# Editing an antibody against the PhiH1 repressor-like protein

Our target was the PhiH1 repressor-like protein from Halobacteria.

Target sequence: MSTAEPIMDADDMRDADWAILEVLREGRANAPLIAEQAGYSAQYVRERLGRLKQDDIVEPLGHGMYAINPEEIPNREDGDA

Starting antibody Fv, each chain numbered sequentially: VH: EVQLVESGGGLVQPGGSLRLSCAASGFTISDHSMSWVRQAPGKGLEWVATISDDGDFIYYLDSVKGRFTISRDSSKNTLYLQMNSLRAEDTAVYYCAPAGDHDKDYWGQGTLVTVSS VL: DIQMTQSPSSLSASVGDRVTITCKASQNIFSFLAWYQQKPGKAPKTLIYLASRLHTGVPSRFSGSGSGTDFTLTISSLQPEDFATYFCLQDYDSPFTFGQGTKVEIK

The predicted pose of the binder on its target:
Amino acid sequence: MSTAEPIMDADDMRDADWAILEVLREGRANAPLIAEQAGYSAQYVRERLGRLKQDDIVEPLGHGMYAINPEEIPNREDGDA
Amino acid sequence: EVQLVESGGGLVQPGGSLRLSCAASGFTISDHSMSWVRQAPGKGLEWVATISDDGDFIYYLDSVKGRFTISRDSSKNTLYLQMNSLRAEDTAVYYCAPAGDHDKDYWGQGTLVTVSS
Amino acid sequence: DIQMTQSPSSLSASVGDRVTITCKASQNIFSFLAWYQQKPGKAPKTLIYLASRLHTGVPSRFSGSGSGTDFTLTISSLQPEDFATYFCLQDYDSPFTFGQGTKVEIK
């Protein structure tokens, strides 16, 4: 079994992914709350959360809640200043 | 400047097929979820299909599921709608537009599909 | 599927009037409702997203309110360019669904 699957890096991240993580830095939240605060549709946020969970960047906590895994978040290469 | 230009519409008999194209400039199709929305003459808007920005999620209106296929070609920066087994009720102007990101409000001018014997 | 019931289907108004259009969702859609304006022969354009947020460049006479199932678009003082058809859209869950539209006509 291969364990060398690509992990999301900063170039793989969408603007919505960074917005999701910014909401979750304030605390755990569910998809509707994340989408409202990030300014994206609920369906799109659910899709992105699935991708972020696949790479362990976010962790489902049950009851639709998520938290970040800060050590798994890629370093952002642009626009941080 | 952003432009979305739909094409490929026309007159077709019931049971026929058409492929619609939505060519983009100033806007990268594969960075966004994209939708087809249609409007029958004199009627309201109806969502038809969406493909997610990474292509992994595809959604269809129930009445078109199995007959229509949304797809894209990143090298041509173009969104497609393959429409098979067309019915009179599919007669409409078809628009393409981004979805998911509320800051992106770009629509093409639409392309007319008429399904008539 | 989430059904959107929009009312009225049409209305007549004069320049300067306050206009109110409503949408009711068949189930909770939180605030995931958008309002669109469409003029004859043109593509729709976004006015309001997330129930109450004005899209860039939209005049402040437009406002949106509501959450859950009951939503309202208000035009505080109707202008000549506002005679159009207005649609709500829920984008909470697929299939995404529009209201039937409200045609705003000159009196």

Every structure and binding outcome here was computed rather than measured.

## The heavy-chain CDR2 loop

The first mutant had threonine in place of Ser52, tryptophan in place of Asp53 and arginine in place of Phe57, all heavy-chain edits. It showed far poorer predicted binding than the starting design, which remained our reference. Originally, Asp53 formed salt bridges with target Arg14 and Arg48 and hydrogen-bonded to target Tyr44. Phe57 rested against target Glu47, which Ser52 only grazed. The mutant could not be placed reliably, so the lost charge pairing was only a plausible cause.

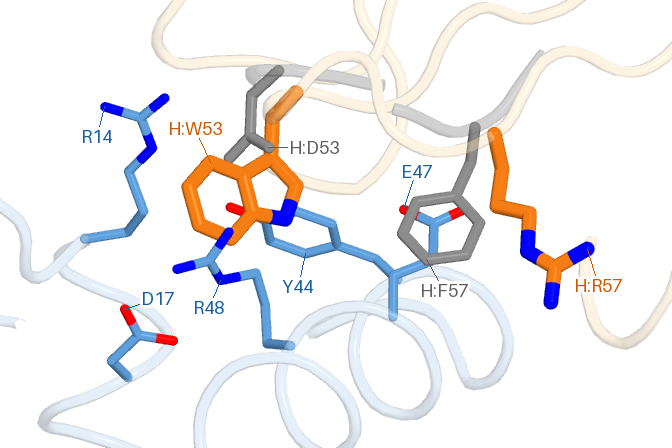
Heavy-chain tryptophan 53 and arginine 57 are overlaid on the reference pose near target Arg14, Tyr44, Glu47 and Arg48, with old side chains gray, new ones orange and target residues blue. Only one of the repeated predictions is pictured each time, with dashes for its possible hydrogen bonds; the text counts only contacts that most of the models share.

## The light-chain face around target Glu36

Next came isoleucine in place of light-chain Phe32 and methionine in place of light-chain Asp91. Introducing them sharply decreased predicted affinity. The Phe32 ring had lain across target Pro32, Ala35, Glu36, Ser41 and Ala42, whereas Asp91 made only glancing contact. Isoleucine may have been too small for that surface, but no dependable complex emerged, and neither edit was tested alone.

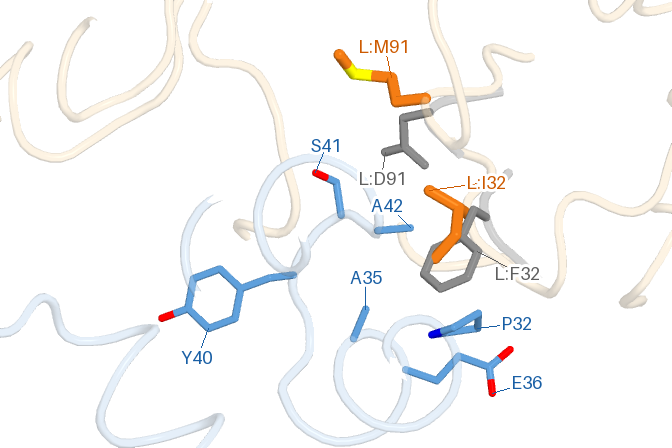
Light-chain isoleucine 32 and methionine 91 are overlaid on the reference pose beside target Pro32, Ala35, Glu36, Ser41 and Ala42.

What if the binder took on isoleucine in place of light-chain Leu50? The predicted result was an improvement in binding, and this mutant became the reference. Both side chains sat against target Glu36 and Gly39. Branching closer to the backbone may have given a better fit, though the contacts themselves did not explain the gain.

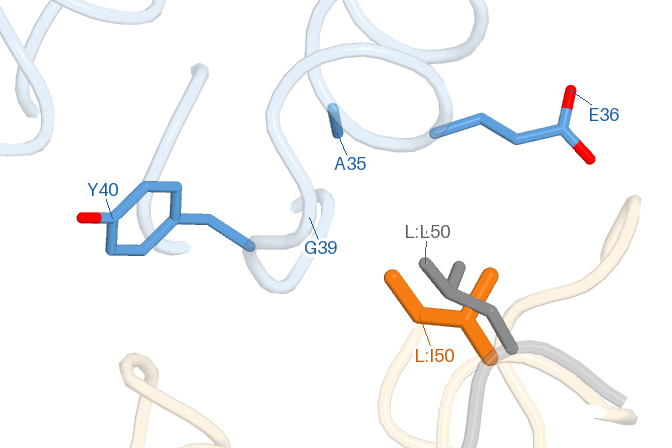
Isoleucine in place of light-chain Leu50 is shown with target Glu36 and Gly39.

## The heavy-chain loops around target Tyr44 and Glu47

For tyrosine in place of heavy-chain Ala99, with valine in place of light-chain Leu33, the computed effect on binding was favorable, and both edits entered the reference. Alanine had made no lasting contact, but tyrosine reached from CDR3 to lie against target Glu47 and hydrogen-bond to it. A hydroxyl is a natural partner for a carboxylate.

The neighbors adjusted too. Heavy-chain Ser33 gained packing with target Tyr44 and a hydrogen bond to target Glu47, which heavy-chain Ser52 now leaned on, while heavy-chain Tyr59 lost its hydrogen bonds to target Gln43 and Glu47. Light-chain position 33 had no stable contact before or after, making tyrosine the likelier contributor, although it was never isolated.

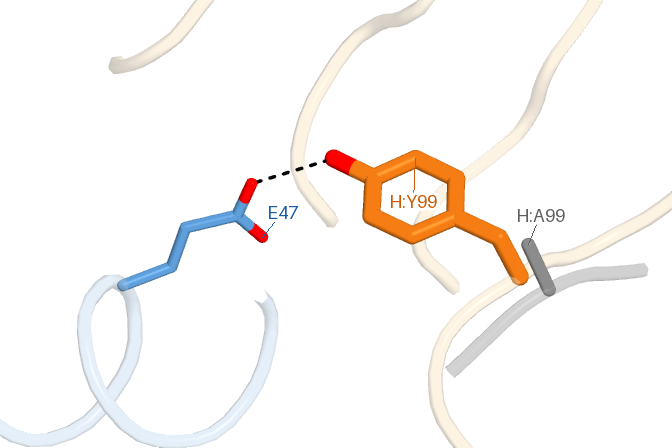
Tyrosine in place of heavy-chain Ala99 is shown with target Glu47.

Then came isoleucine in place of heavy-chain Ser52, glutamate in place of heavy-chain Asp56 and leucine in place of light-chain Ile50. Think of these as a large downgrade to predicted binding. In the reference, Ser52 sat against target Glu47, Asp56 lay near the similarly charged target Glu5, and Ile50 touched target Glu36 and Gly39. The mutant gave no trustworthy pose. Leucine had allowed one earlier, so crowding at heavy-chain position 52 or repulsion at 56 seemed more likely explanations.

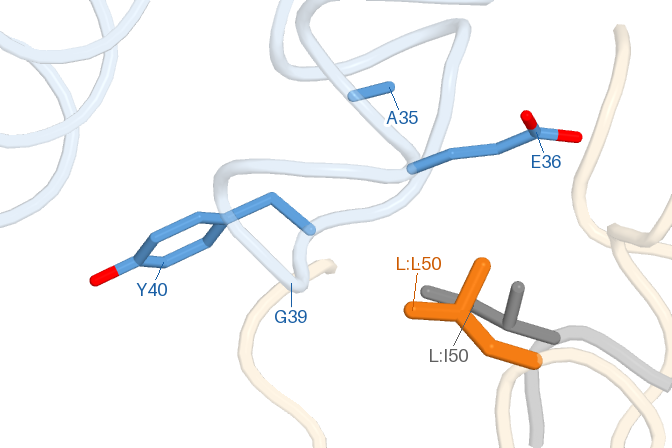
Leucine in place of light-chain Ile50 is shown with target Glu36 and Gly39.

Another mutant carried tyrosine in place of heavy-chain Phe57, arginine in place of heavy-chain Gly100 and lysine in place of light-chain Arg53. It showed much poorer modelled binding. The new residues kept the old contacts: respectively, packing with target Glu47 and hydrogen bonds to the backbones of target Ser41 and Glu36. Arginine also settled against target Tyr44, but heavy-chain Ser33 and Ser52 lost their recently gained contacts. Perhaps its bulk displaced them, although the other edits could have contributed.

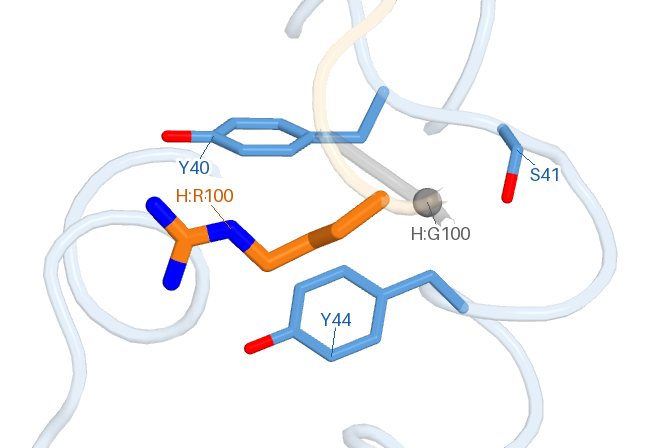
Arginine in place of heavy-chain Gly100 is shown with target Tyr40, Ser41 and Tyr44.

## The light-chain CDR3 loop and the rim

Now consider glutamate in place of heavy-chain Asp31, glutamate in place of light-chain Asp93 and alanine in place of light-chain Ser94. Introducing these increased predicted affinity, and all three were carried into the reference. Heavy-chain position 31 only brushed target Arg14 either way. Light-chain position 93 gave up its salt bridge to target Arg46, while the backbone of the new alanine gained a hydrogen bond to target Gln43. The loop may have seated better as a whole, but no single edit could take the credit.

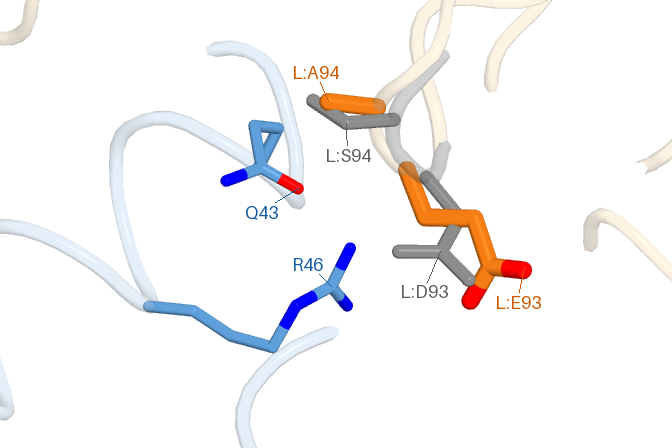
Glutamate in place of light-chain Asp93 and alanine in place of light-chain Ser94 are shown with target Gln43 and Arg46.

When the binder took on serine in place of light-chain Phe30, the result was essentially no change in predicted binding, and the reference stood. The ring had covered target Pro32, whereas serine just skimmed target Glu36. Light-chain Tyr92 also came away from target Ala42. Apparently, that packing was dispensable.

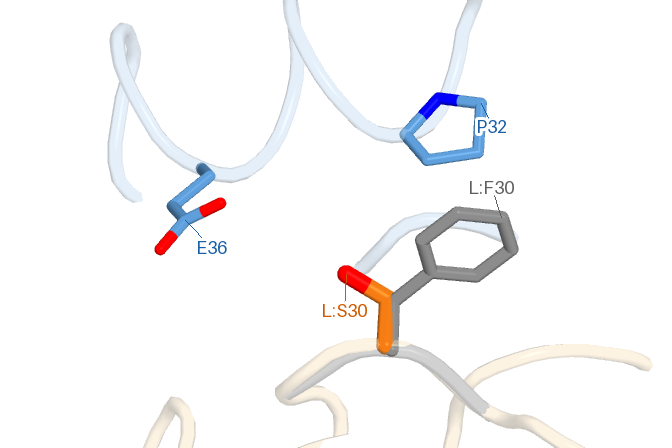
Serine in place of light-chain Phe30 is shown with target Pro32 and Glu36.

For leucine in place of light-chain Phe96, the computed effect on binding was neutral, so it was not kept. Leucine rested against target Gln43 as phenylalanine had, suggesting that an aromatic ring was unnecessary. A new main-chain hydrogen bond between light-chain Asp91 and target Gln43 brought no evident advantage.

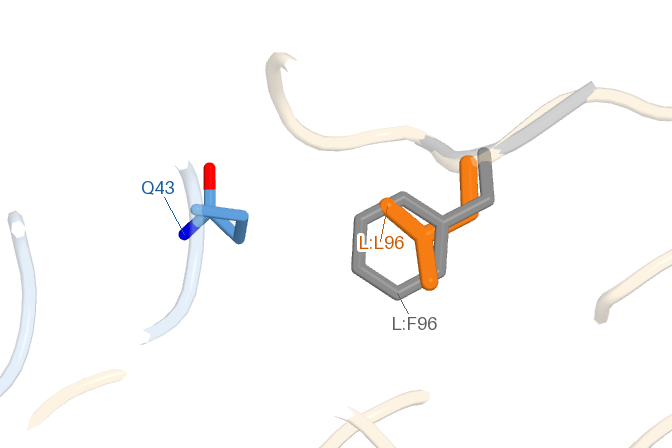
Leucine in place of light-chain Phe96 is shown with target Gln43.

A light-chain mutant then combined serine in place of Phe30, serine in place of Ala94 and leucine in place of Phe96. Think of this set as neutral for predicted binding, leaving the reference unchanged. Ser94 kept the backbone hydrogen bond to target Gln43, so that bond did not require alanine, and both Ser94 and Leu96 lay against that glutamine.

As Ser30 let go of target Pro32, light-chain Tyr92 moved its packing there from target Ala42. Light-chain Asp91 gained main-chain bonds to target Ala42 and Gln43, while light-chain Ser31 lost its bond to target Glu36. These changes may have balanced out.

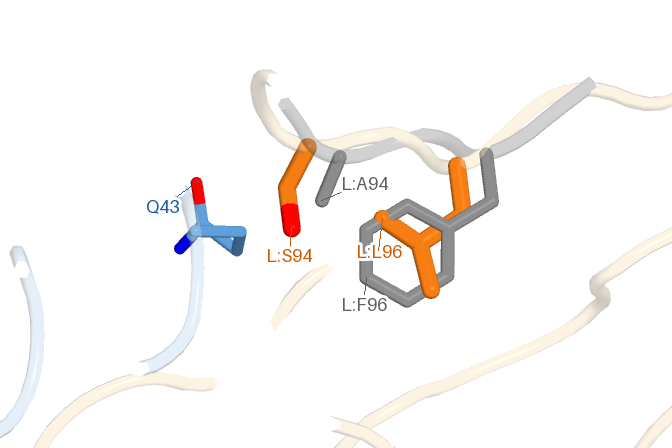
Serine in place of light-chain Ala94 and leucine in place of light-chain Phe96 are shown with target Gln43.

The mutant with asparagine in place of heavy-chain Asp56 and leucine in place of light-chain Phe96 showed about the same predicted binding and was set aside. Aspartate had grazed target Gln54, and asparagine grazed both it and target Arg51. Leucine again preserved the packing with target Gln43, and light-chain Asp91 again bonded to the target backbone without clear benefit.

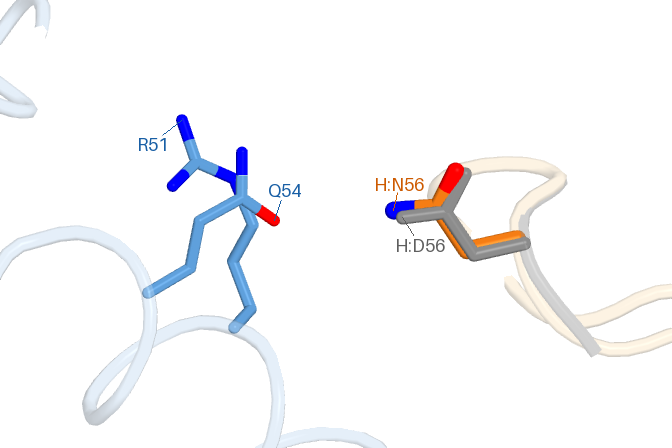
Asparagine in place of heavy-chain Asp56 is shown with target Arg51 and Gln54.

## The heavy-chain CDR2 and light-chain CDR1 loops

Next were methionine in place of heavy-chain Ser52, leucine in place of heavy-chain Tyr59 and tryptophan in place of light-chain Phe32. Introducing them greatly decreased predicted affinity. Tyr59 had by now only a faint contact with target Gln43, but Ser52 abutted target Glu47 and Phe32 filled its broad patch around target Ala35. Larger side chains might have overfilled either site, though there was no reliable pose to check. Notice that every mutant enlarging Ser52 fared badly, always alongside other edits.

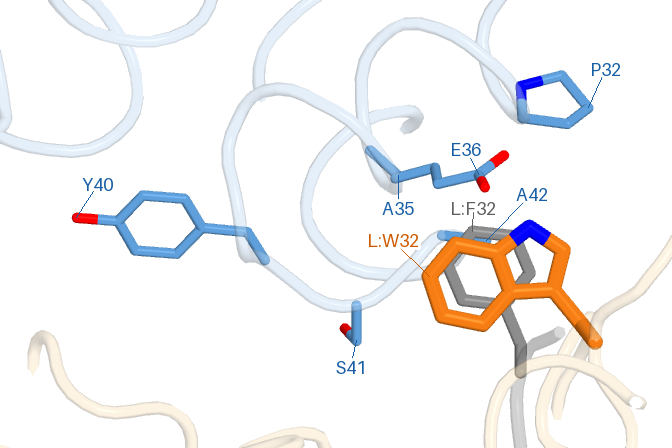
Tryptophan in place of light-chain Phe32 is shown with target Pro32, Ala35, Glu36, Ser41 and Ala42.

Suppose the binder took on alanine in place of heavy-chain Asp53 and glutamate in place of light-chain Asp91. The predicted result was a large loss of binding. Either acid at light-chain position 91 sat against target Ser41. Alanine, however, surrendered the salt bridges to target Arg14 and Arg48 and the hydrogen bond to target Tyr44, and scarcely reached Arg14 at all. Leaving those arginines without that acidic partner was the likeliest cause, although the paired edit left some doubt.

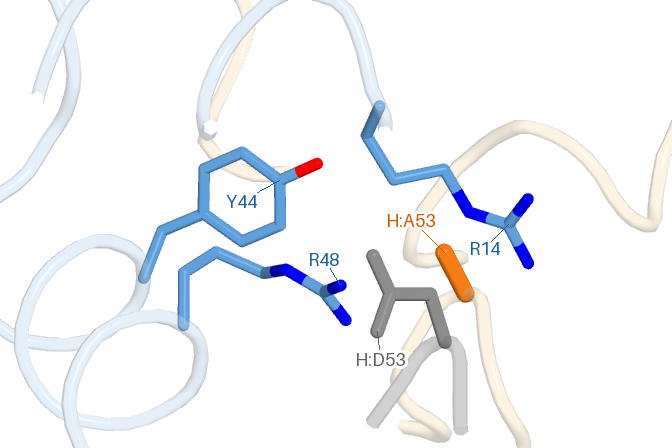
Alanine in place of heavy-chain Asp53 is shown with target Arg14, Tyr44 and Arg48.

For serine in place of light-chain Phe30, with glutamine in place of light-chain His55, the modelled effect on binding was neutral, and the reference held. Serine only brushed target Pro32 and Glu36, and light-chain Tyr92 again left target Ala42. Neither histidine nor glutamine engaged the target consistently, which fitted the lack of change.

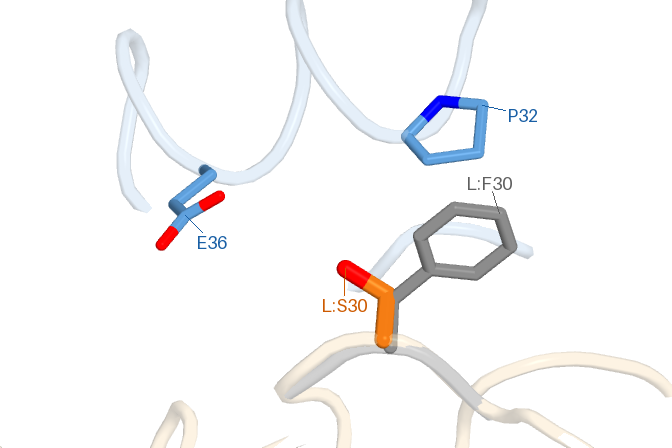
Serine in place of light-chain Phe30 appears beside target Pro32 and Glu36.

Asparagine in place of heavy-chain Asp56 was also tried alone. Think of it as a neutral edit for predicted binding, and one that was not kept. Both side chains hardly reached target Gln54, so the charge there seemed to matter little.

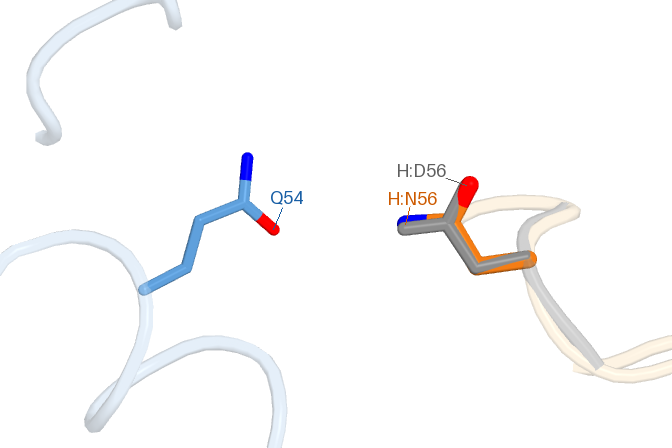
Asparagine in place of heavy-chain Asp56 appears beside target Gln54.

## The whole interface

The best design overall was this one: VH: EVQLVESGGGLVQPGGSLRLSCAASGFTISEHSMSWVRQAPGKGLEWVATISDDGDFIYYLDSVKGRFTISRDSSKNTLYLQMNSLRAEDTAVYYCAPYGDHDKDYWGQGTLVTVSS VL: DIQMTQSPSSLSASVGDRVTITCKASQNIFSFVAWYQQKPGKAPKTLIYIASRLHTGVPSRFSGSGSGTDFTLTISSLQPEDFATYFCLQDYEAPFTFGQGTKVEIK

It carried heavy-chain Glu31 and Tyr99, with light-chain Val33, Ile50, Glu93 and Ala94. Its predicted binding was far better than that of the starting design, with moderate confidence in the modelled interface.

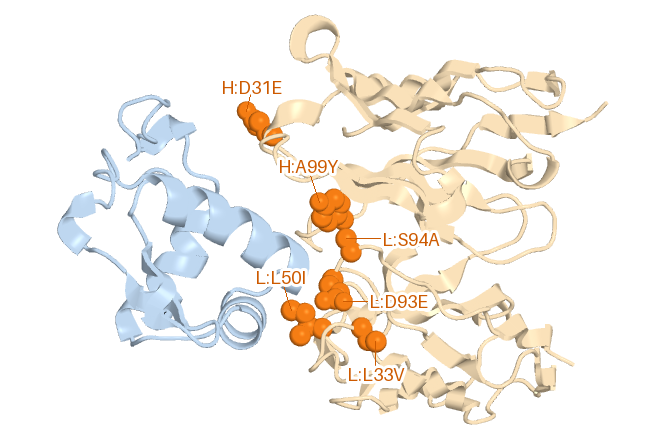
The final complex is shown with the target pale blue, the binder pale orange and side chains that differ from the start as orange spheres.

So what did this target want? On the heavy-chain side, the predictions favored aspartate at 53 facing target Arg14 and Arg48, and tyrosine at 99 reaching target Glu47. Around them, they favored small serines at 33 and 52, a ring at 57, and glycine at 100 bonding to the backbone of target Ser41.

On the light-chain side, they favored phenylalanine at 32 across the patch around target Ala35, isoleucine at 50 beside target Gly39, and a CDR3 backbone able to hydrogen-bond to target Gln43. Light-chain positions 30 and 96 tolerated smaller side chains, and heavy-chain 56 tolerated losing its charge.

The changes to avoid, all inferred from combined edits, were removing the acid at heavy-chain 53, adding bulk at heavy-chain 52 or 100, and resizing the side chain at light-chain 32.